Biochemist: The target is a peptidase A2 domain-containing protein from Chloroflexota: MNYAYLSDYAPPAPALQISLGYPAGVLSVGPVTAIVDTGADGTLIPRVLIEDVGAPFVDDVRIRSHWGEWRNAPVFAVDIGVGEMRLPGVEVVGDEWGQEIVLGRNVLNRLVLLLDGPHGLVRLLNSGLALPRGADSCQTDPHWF

The starting antibody Fv is: VH: QVQLQESGPGLVKPSETLSLTCTVSGFSDPDYFIHWVRQAPGKGLEWLGVISTNEYTVYNTPFTSRLTISVDTSKNQFSLKLSSVTAADTAVYYCARLGLDALDHWGQGTLVTVSS VL: EIVLTQSPDFQSVTPKEKVTITCRASQSVKPFLHWYQQKPDQSPKLLIKHASTLQSGIPSRFSGSGSGTDFTLTINSLEAEDAATYYCQQAQSNPLTFGQGTKLEIK

Co-folded model of the target and the binder:
């Protein structure tokens, strides 16, 4: 599967199309665009999309803002559909301020991606390498950002 | 090639616990859901519950007191235990994988008969 | 719990005829309804997902339509191999539920 970079960014940003659902439920939201950010520990989803999905609240976590302040942020459990894969019960931060989905390493470490910058494409590869079983244990670390 | 295979004893005595295993092979994705569905002889399909590889679990309401679904991720094995069985629990038991949207891979099923 | 009611329960049909099976939900399932075929002594097989999307490898004589509460599975030119029981299944909400089934036999 090939996905175009977002040219609205300067320089253009790598992105994927994803679907969202209640864990073990229907993937009722999407396809929507999500930014690939290997520098982010965790995944941010706009709160309105989490409400549309009906995703269960998991807990509050403390996250560090880019100003260095600690804040409480709500965490929800969602299923994420990407390509032909369905990632179960991914813990994500509900973002009340932004309108962008940011895919962090708690999702990206479960995918095999080729970032083809010269062509402006993200390539999601078939039958990639199996991820280590511990890959998704980092997604709930309170230091996501 | 994704393969699902149910296994367990074909005969279980009333009041005892029915125990089944679903072994998943030929699948490179470390994250997925397994559903359990049963079918009494000559009857329709009945959903029992679901579990994910990260142990998210939902049971069908009539079974919440008797049913346990679990996973051993080191072996890609999913287990079903149904306690206090009666003749009404006689059925073919299936495990099925949730694809993106629907149950797109099913095991061949295993018949469990509850009789003394 | 969402109840799915199929009609008819049983139908004896002649090859090459058009066959229609209905599924009615007790409340809206939007397009999140799937159809399965089960041949004797076999596991269920996914035919159609999301009311109308034909699963890969399924013959084009199968089609699905509907939304909300009323859904239809159509076999446009029945073949002998289509003798089976057909189930609808809703995926709108847990618990997942199936219709009671529709058995097709060849005359």
């Amino acid at each position: 599967m090939n996905y175009a970079y977002l040219s609205d960014y300067a320089p253009p940003a790598p992105a994927l199309q994803i679907s969202l659902g209640y864990p073990a439920g229907v993937l009722s939201v999407g396809p929507v665009t999500a930014i690939v950010d290997t520098g982010a520990d965790g995944t941010l989803i706009p709160r309105v999309l989490i409400e549309d999905v009906g995703a269960p609240f998991v807990d509050d976590v403390r996250i560090r803002s880019h100003w260095g302040e600690w804040r409480n942020a709500p965490v929800f459990a969602v299923d994420i559909g990407v390509g032909e894969m369905r990632l179960p019960g991914v813990e994500v931060v509900g973002d009340e301020w932004g309108q962008e989905i940011v895919l962090g390493r708690n999702v990206l470490n479960r995918l095999v991606l080729l970032l083809d910058g010269p062509h402006g494409l993200v390539r999601l590869l078939n039958s990639g390498l199996a991820l280590p079983r511990g890959a998704d244990s980092c997604q709930t670390d309170p230091h996501w950002f | 090639q994704v393969q699902l295979q149910e296994s367990g004893p074909g005969l279980v005595k009333p009041s005892e616990t029915l125990s089944l295993t679903c072994t998943v092979s030929g699948f490179s994705d470390p994250d997925y859901f397994i559903h359990w569905v049963r079918q009494a002889p000559g009857k329709g399909l009945e959903w029992l519950g679901v579990i994910s590889t990260n142990e998210y679990t939902v049971y069908n309401t009539p079974f919440t007191s008797r049913l346990t679904i679990s996973v051993d991720t080191s072996k890609n094995q999913f287990s079903l235990k149904l306690s206090s069985v009666t003749a009404a629990d006689t059925a073919v038991y299936y495990c099925a994988r949730l694809g993106l949207d629907a149950l797109d891979h099913w095991g061949q099923g295993t018949l469990v008969t509850v009789s003394s | 719990e969402i109840v799915l009611t199929q009609s008819p329960d049983f139908q004896s049909v002649t090859p090459k005829e058009k066959v229609t099976i209905t599924c009615r939900a007790s409340q809206s399932v939007k397009p999140f309804l799937h159809w399965y075929q089960q041949k004797p002594d076999q596991s269920p097989k996914l035919l159609i997902k999301h009311a109308s999307t034909l699963q890969s490898g399924i013959p084009s004589r199968f089609s699905g339509s509907g939304s909300g509460t009323d859904f239809t599975l159509t076999i446009n030119s029945l073949e002998a191999e289509d003798a089976a029981t057909y189930y609808c299944q809703q995926a709108q909400s847990n618990p997942l539920t199936f219709g009671q089934g529709t058995k097709l036999e060849i005359k």

Structural biologist: However plausible they look, the structures and binding effects here are computed, not measured.

Biochemist: With each chain numbered sequentially, the first step is VH F33Y in CDR-H1, where phenylalanine rests against target A24, D79, R86 and P88. Is the prediction better, worse or a tie?

Structural biologist: Better, and it becomes the parent. Tyrosine keeps that packing and adds hydrogen bonds to target D79 and the A24 backbone, so the hydroxyl probably supplies the gain.

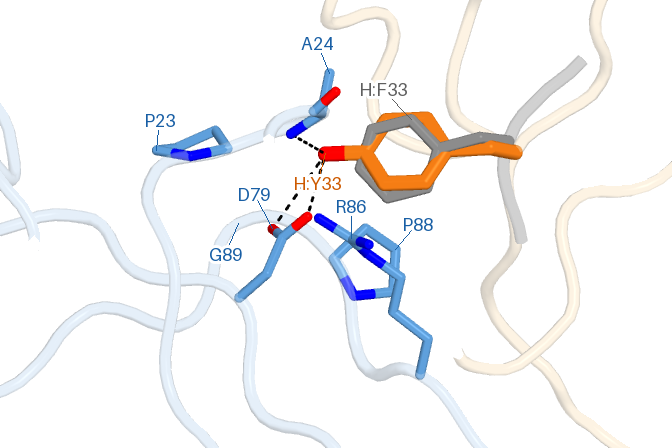
VH F33Y (old side chain gray, new orange) is shown among target A24, D79, R86 and P88 (blue). In every panel, a dashed line is a polar contact in that particular model; the text goes by what most predictions agree on, which may be fewer bonds.

Biochemist: In CDR-H2, VH S52 contacts target P88, and VH Y56 contacts target P23. What happens to binding with S52Y and Y56F?

Structural biologist: It is predicted to fall sharply, so the parent stays. Both new rings still meet those prolines. Crowding at 52 or the missing hydroxyl at 56 might matter, but the contacts don't settle it.

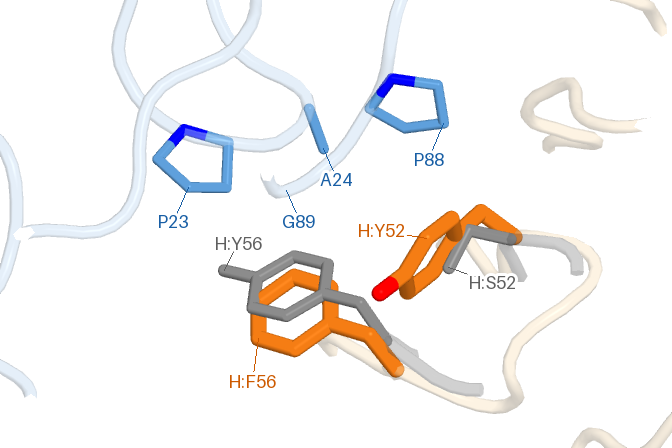
VH S52Y and Y56F are shown with target P23, A24 and P88.

Biochemist: VH Y32 grazes target P88, and VL A91 in CDR-L3 grazes target V26. If VH Y32F and VL A91H were the only changes, would binding remain the same?

Structural biologist: Yes, roughly, as modelled, and neither is kept. VH F32 remains peripheral. VL H91 hydrogen-bonds to the target A24 backbone and leans on G25, without evident benefit.

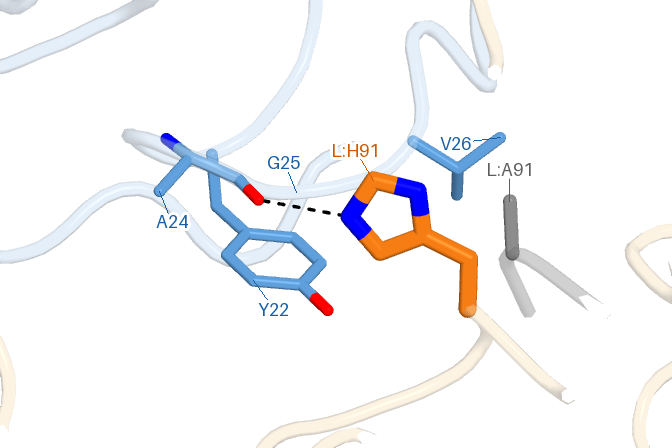
VL A91H is shown beside target A24, G25 and V26.

Biochemist: Next come VH S28I and VL S93I. The CDR-H1 serine has no lasting target contact, and the CDR-L3 serine brushes target Y22. Better, worse or a tie?

Structural biologist: Predicted better, and both carry forward. The binder shifts its position, with VH I28 just reaching target S127 and VL I93 still brushing target Y22. Such faint contacts don't explain the gain.

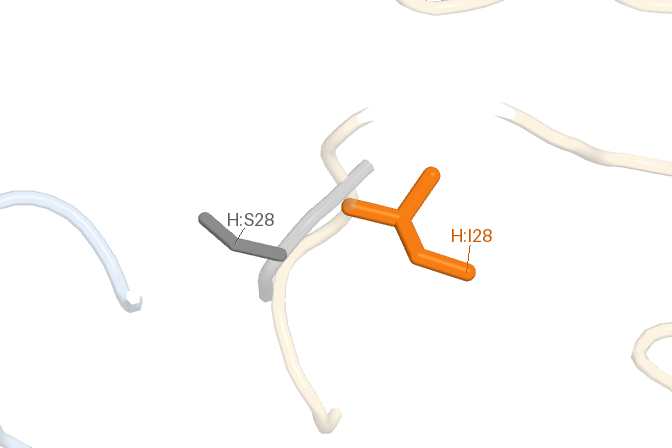
VH S28I is shown with the old binder laid onto the new pose.

Biochemist: VH N54 in CDR-H2 hydrogen-bonds to the target P88 backbone, and VL F32 in CDR-L1 lies against target V26. What do VH N54E and VL F32Y do to binding?

Structural biologist: It is expected to rise, making this the new parent. VH E54 gives up the hydrogen bond and only skims target P88 and G89, VH S52 loses its packing on that proline, and VL Y32 stays on target V26. These contacts offer no clear reason for the improvement.

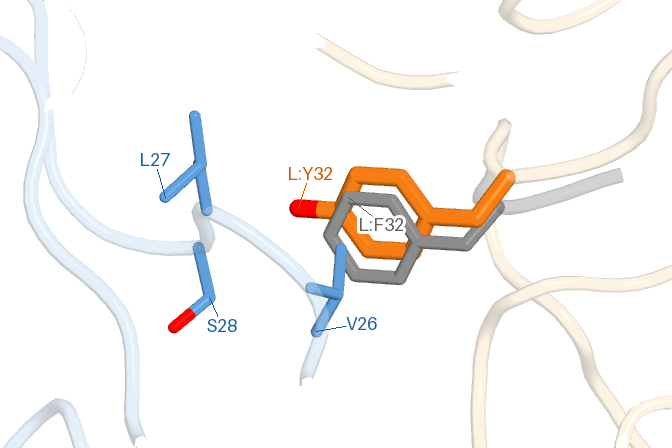
VL F32Y is shown with target V26, L27 and S28.

Biochemist: VH Y56 now covers target P23 and A24, while VL Q92 lightly touches target Y22 and V26. How would you tag VH Y56W with VL Q92L: better, worse or tie?

Structural biologist: Worse in the prediction, so both are dropped. Tryptophan covers the same residues, and the VL L92 backbone hydrogen-bonds to target Y22. The larger ring may fit less well, but neither mutation can be blamed alone.

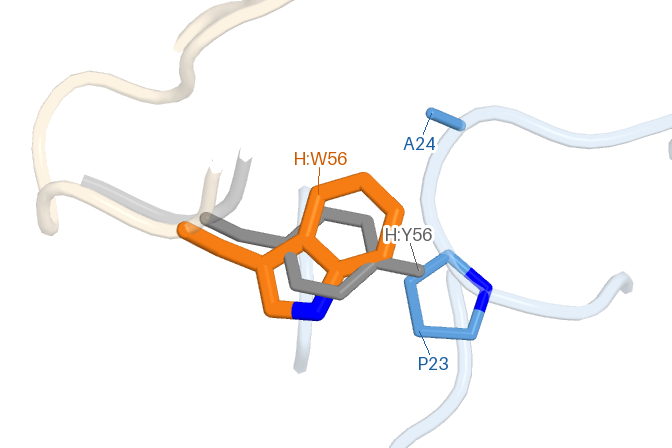
VH Y56W is shown against target P23 and A24.

Biochemist: VH V50 in CDR-H2 just reaches target A24, and VL Y32 sits on target V26. Where does binding go with VH V50M and VL Y32M?

Structural biologist: Far down, as computed, and the parent stands. VH M50 packs against target A24, but VL M32 has no stable contact. A flexible chain may be a poor substitute for a flat ring on valine, though VH M50 could also contribute.

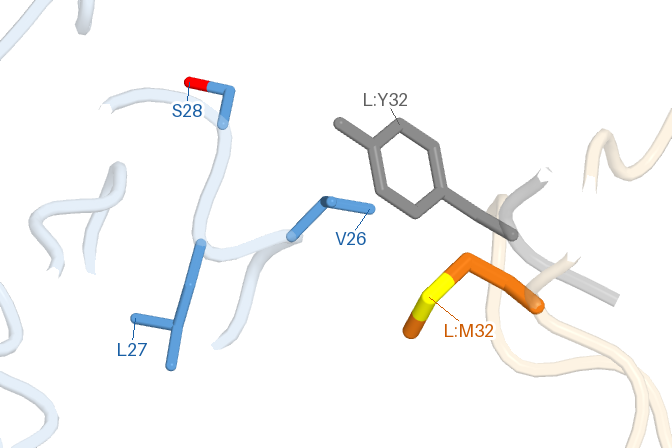
VL Y32M is shown near target V26, L27 and S28.

Biochemist: If VH Y32F, at the edge of target P88, were the only difference from the parent, would binding remain the same?

Structural biologist: Yes, it is predicted to be about the same, and tyrosine stays. Phenylalanine makes the same glancing contact, suggesting that this hydroxyl contributes little.

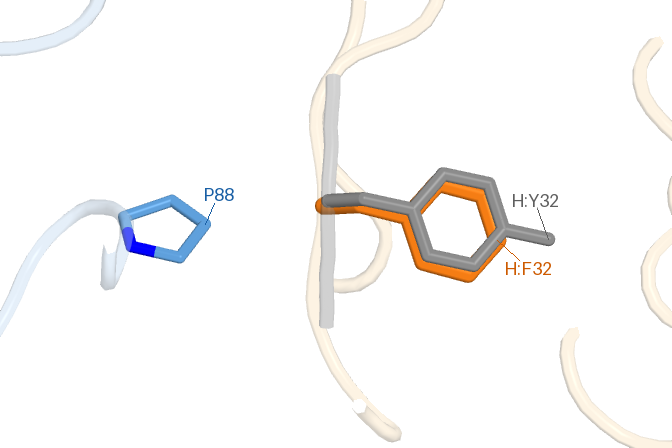
VH Y32F is shown beside target P88.

Biochemist: VL A91 grazes target V26, and VL N94 grazes target Y22 and A24. Is A91R with N94F better, worse or a tie?

Structural biologist: A predicted tie, leaving the parent unchanged. VL R91 hydrogen-bonds to the target backbone at A24 and G25, and VL F94 rests on target A24. But the arginine also approaches target R86, and repulsion may cancel those gains.

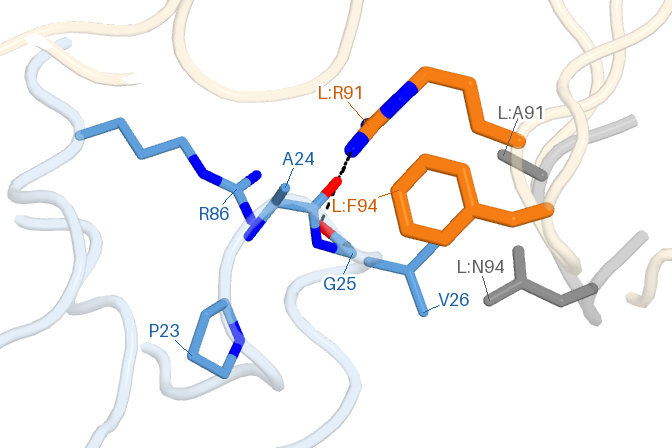
VL A91R and N94F are shown with target A24, G25, V26 and R86.

Biochemist: VH Y33 hydrogen-bonds to target A24 and D79, while VH E54 skims target P88 and G89. What happens to binding with Y33I and E54R?

Structural biologist: Modelled binding goes down, so neither is kept. VH I33 retains only the packing on target R86 and P88. VH R54 gains a salt bridge to target D136 and a hydrogen bond to the G89 backbone, but sits near target R110. The lost tyrosine bonds, that like charge, or both may outweigh the additions.

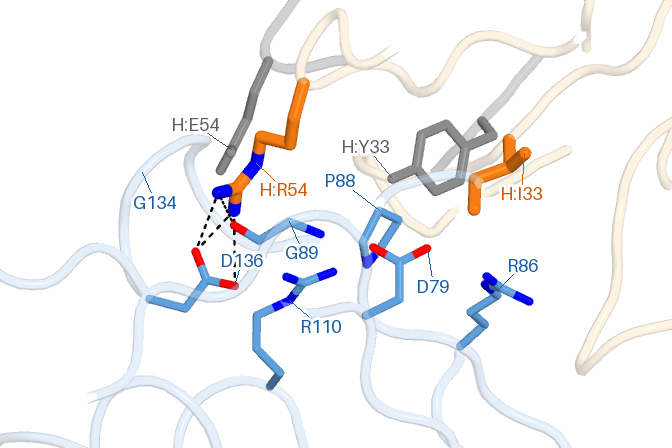
VH Y33I and E54R are shown with target D79, R86, P88, R110 and D136.

Biochemist: VH Y33S replaces that same hydrogen-bonding ring, and VL Y32F alters the ring on target V26. With just these mutations, would binding hold steady?

Structural biologist: No, it is expected to drop steeply, and the parent remains. No reliable bound arrangement emerges, so the new contacts are unknown. Serine is plausibly too short to reach tyrosine's partners, though its effect isn't isolated.

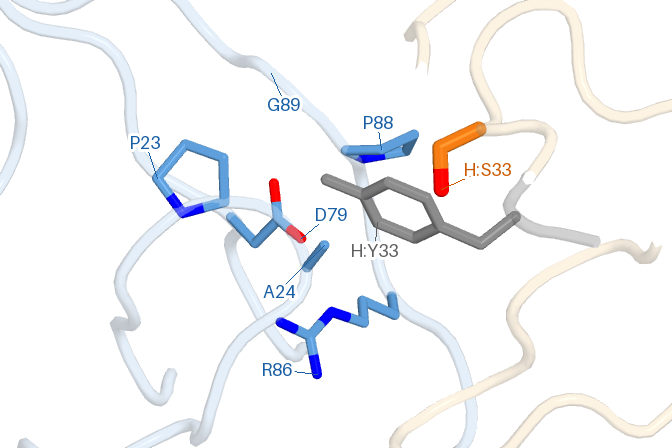
VH Y33S is shown with target A24, D79, R86 and P88.

Biochemist: Now take VH Y33F with VH D101G. The tyrosine bonds to target A24 and D79, and the CDR-H3 aspartate brushes target L27. Better, worse or a tie?

Structural biologist: Far worse by prediction, and both are discarded. The binder cannot be placed with confidence. Losing the hydroxyl probably hurts, given the first step, and glycine may also loosen CDR-H3.

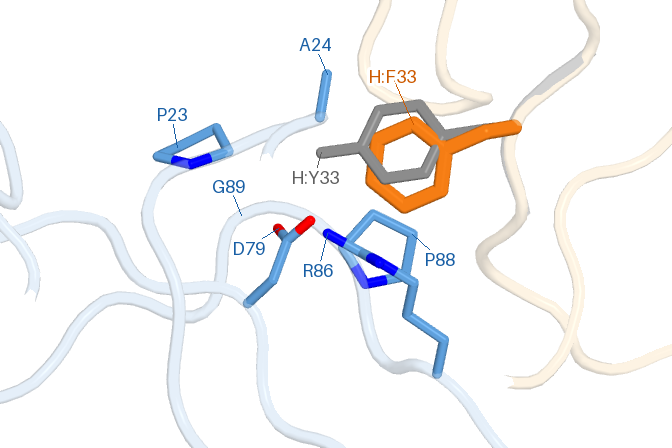
VH Y33F, laid onto the earlier design's pose, is shown with target A24, D79, R86 and P88.

Biochemist: VH D31 contacts target P88 and forms a salt bridge with R110. VH L100 in CDR-H3 nestles against target L27, G81 and E84, its backbone hydrogen-bonded to R86. How does binding respond to D31W and L100W?

Structural biologist: It is predicted to fall a long way, so the parent stays. VH W100 keeps leucine's contacts, while VH W31 lies against target L87, P88 and R110 without the salt bridge. VH S52, L98 and D101 even gain contacts. The lost charge pairing or the added bulk presumably costs more than these return.

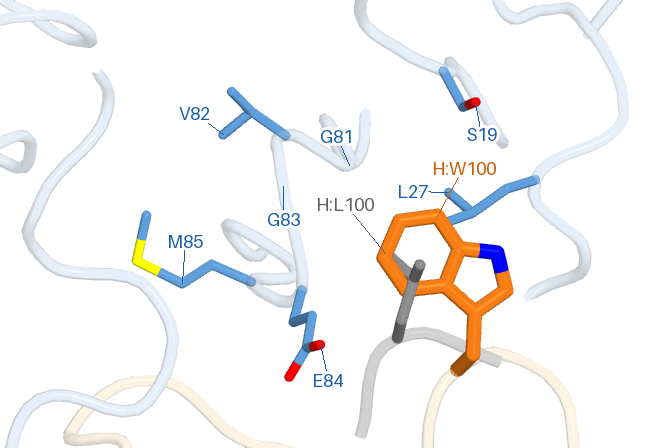
VH L100W is shown among target L27, G81 and E84.

Biochemist: VL I93 only brushes target Y22. If I93S were the sole change, would binding remain the same?

Structural biologist: Yes, approximately, as computed, and the parent keeps isoleucine. Serine touches target Y22 just as lightly. This suggests that VH S28I mattered more in their shared step.

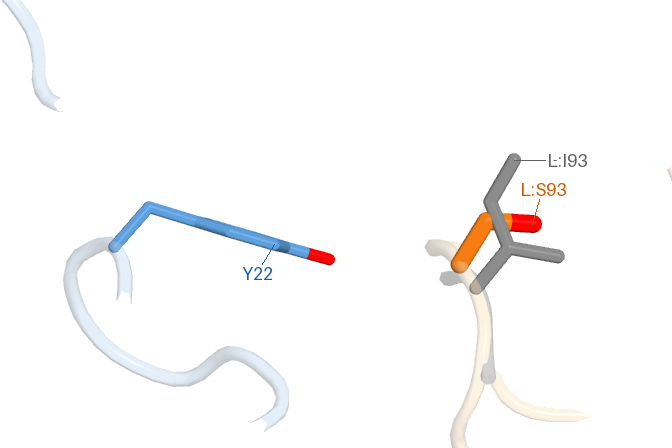
VL I93S is shown next to target Y22.

Biochemist: VH Y56 covers target P23 and A24, and VL Y32 meets target V26. Is VH Y56V with VL Y32F better, worse or a tie?

Structural biologist: Predicted worse, so neither is adopted. VH V56 keeps target P23 but loses A24, while VL F32 stays on target V26. VH S52 regains target P88, and VL N94 hydrogen-bonds to the target A24 backbone. Valine's shorter reach or the missing VL hydroxyl could account for the decline.

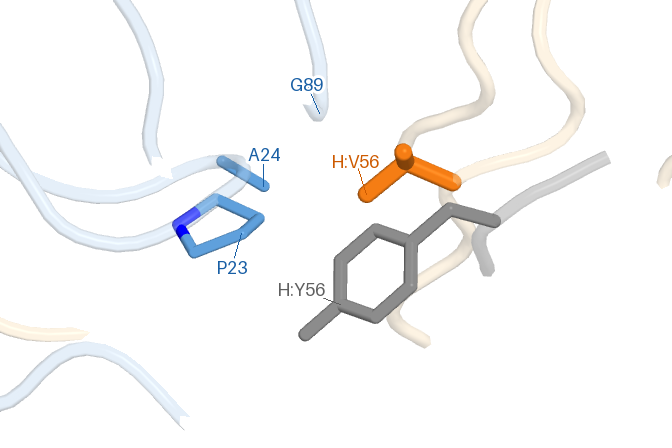
VH Y56V is shown with target P23, A24 and G89.

Biochemist: Which design ranks best overall?

Structural biologist: The one carrying VH S28I, F33Y and N54E with VL F32Y and S93I. It is predicted to bind far better than the start, with a confidently modelled interface: VH: QVQLQESGPGLVKPSETLSLTCTVSGFIDPDYYIHWVRQAPGKGLEWLGVISTEEYTVYNTPFTSRLTISVDTSKNQFSLKLSSVTAADTAVYYCARLGLDALDHWGQGTLVTVSS VL: EIVLTQSPDFQSVTPKEKVTITCRASQSVKPYLHWYQQKPDQSPKLLIKHASTLQSGIPSRFSGSGSGTDFTLTINSLEAEDAATYYCQQAQINPLTFGQGTKLEIK

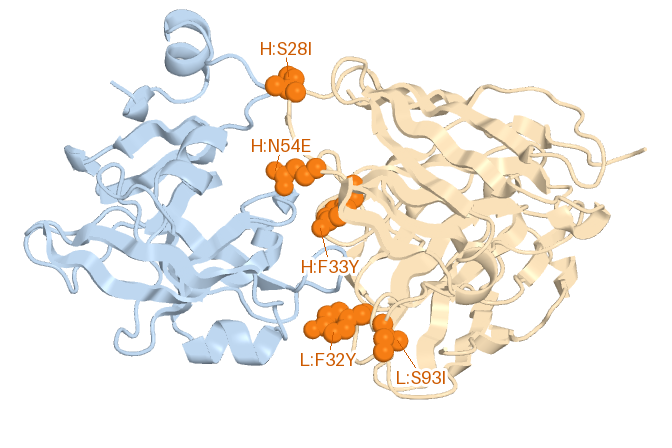
The final complex is shown with the target pale blue, the binder pale orange and side chains that differ from the start as orange spheres.

Biochemist: What does this target want from a binder?

Structural biologist: Most clearly, the predictions favor tyrosine at VH 33, its ring against target R86 and P88 and its hydroxyl able to bond with D79 and the A24 backbone. Paired mutations also support keeping tyrosines at VH 56, over target P23 and A24, and at VL 32, on target V26. They likewise favor aspartate at VH 31, facing target R110, and leucine at VH 100, against target L27, G81 and E84.

In the best model, VH L98 also rests on target R86, VH I28 packs against target S127 and G128, and VH D29 hydrogen-bonds to target S127. VH 32 and VL 93 appear tolerant of the substitutions tried.

The predictions argue against removing the interface tyrosines, against oversized rings at VH 31, 52, 56 and 100, and possibly against positive charge near target R86 or R110, though these warnings rest largely on paired mutations. Extra contacts alone do not reliably improve predicted binding.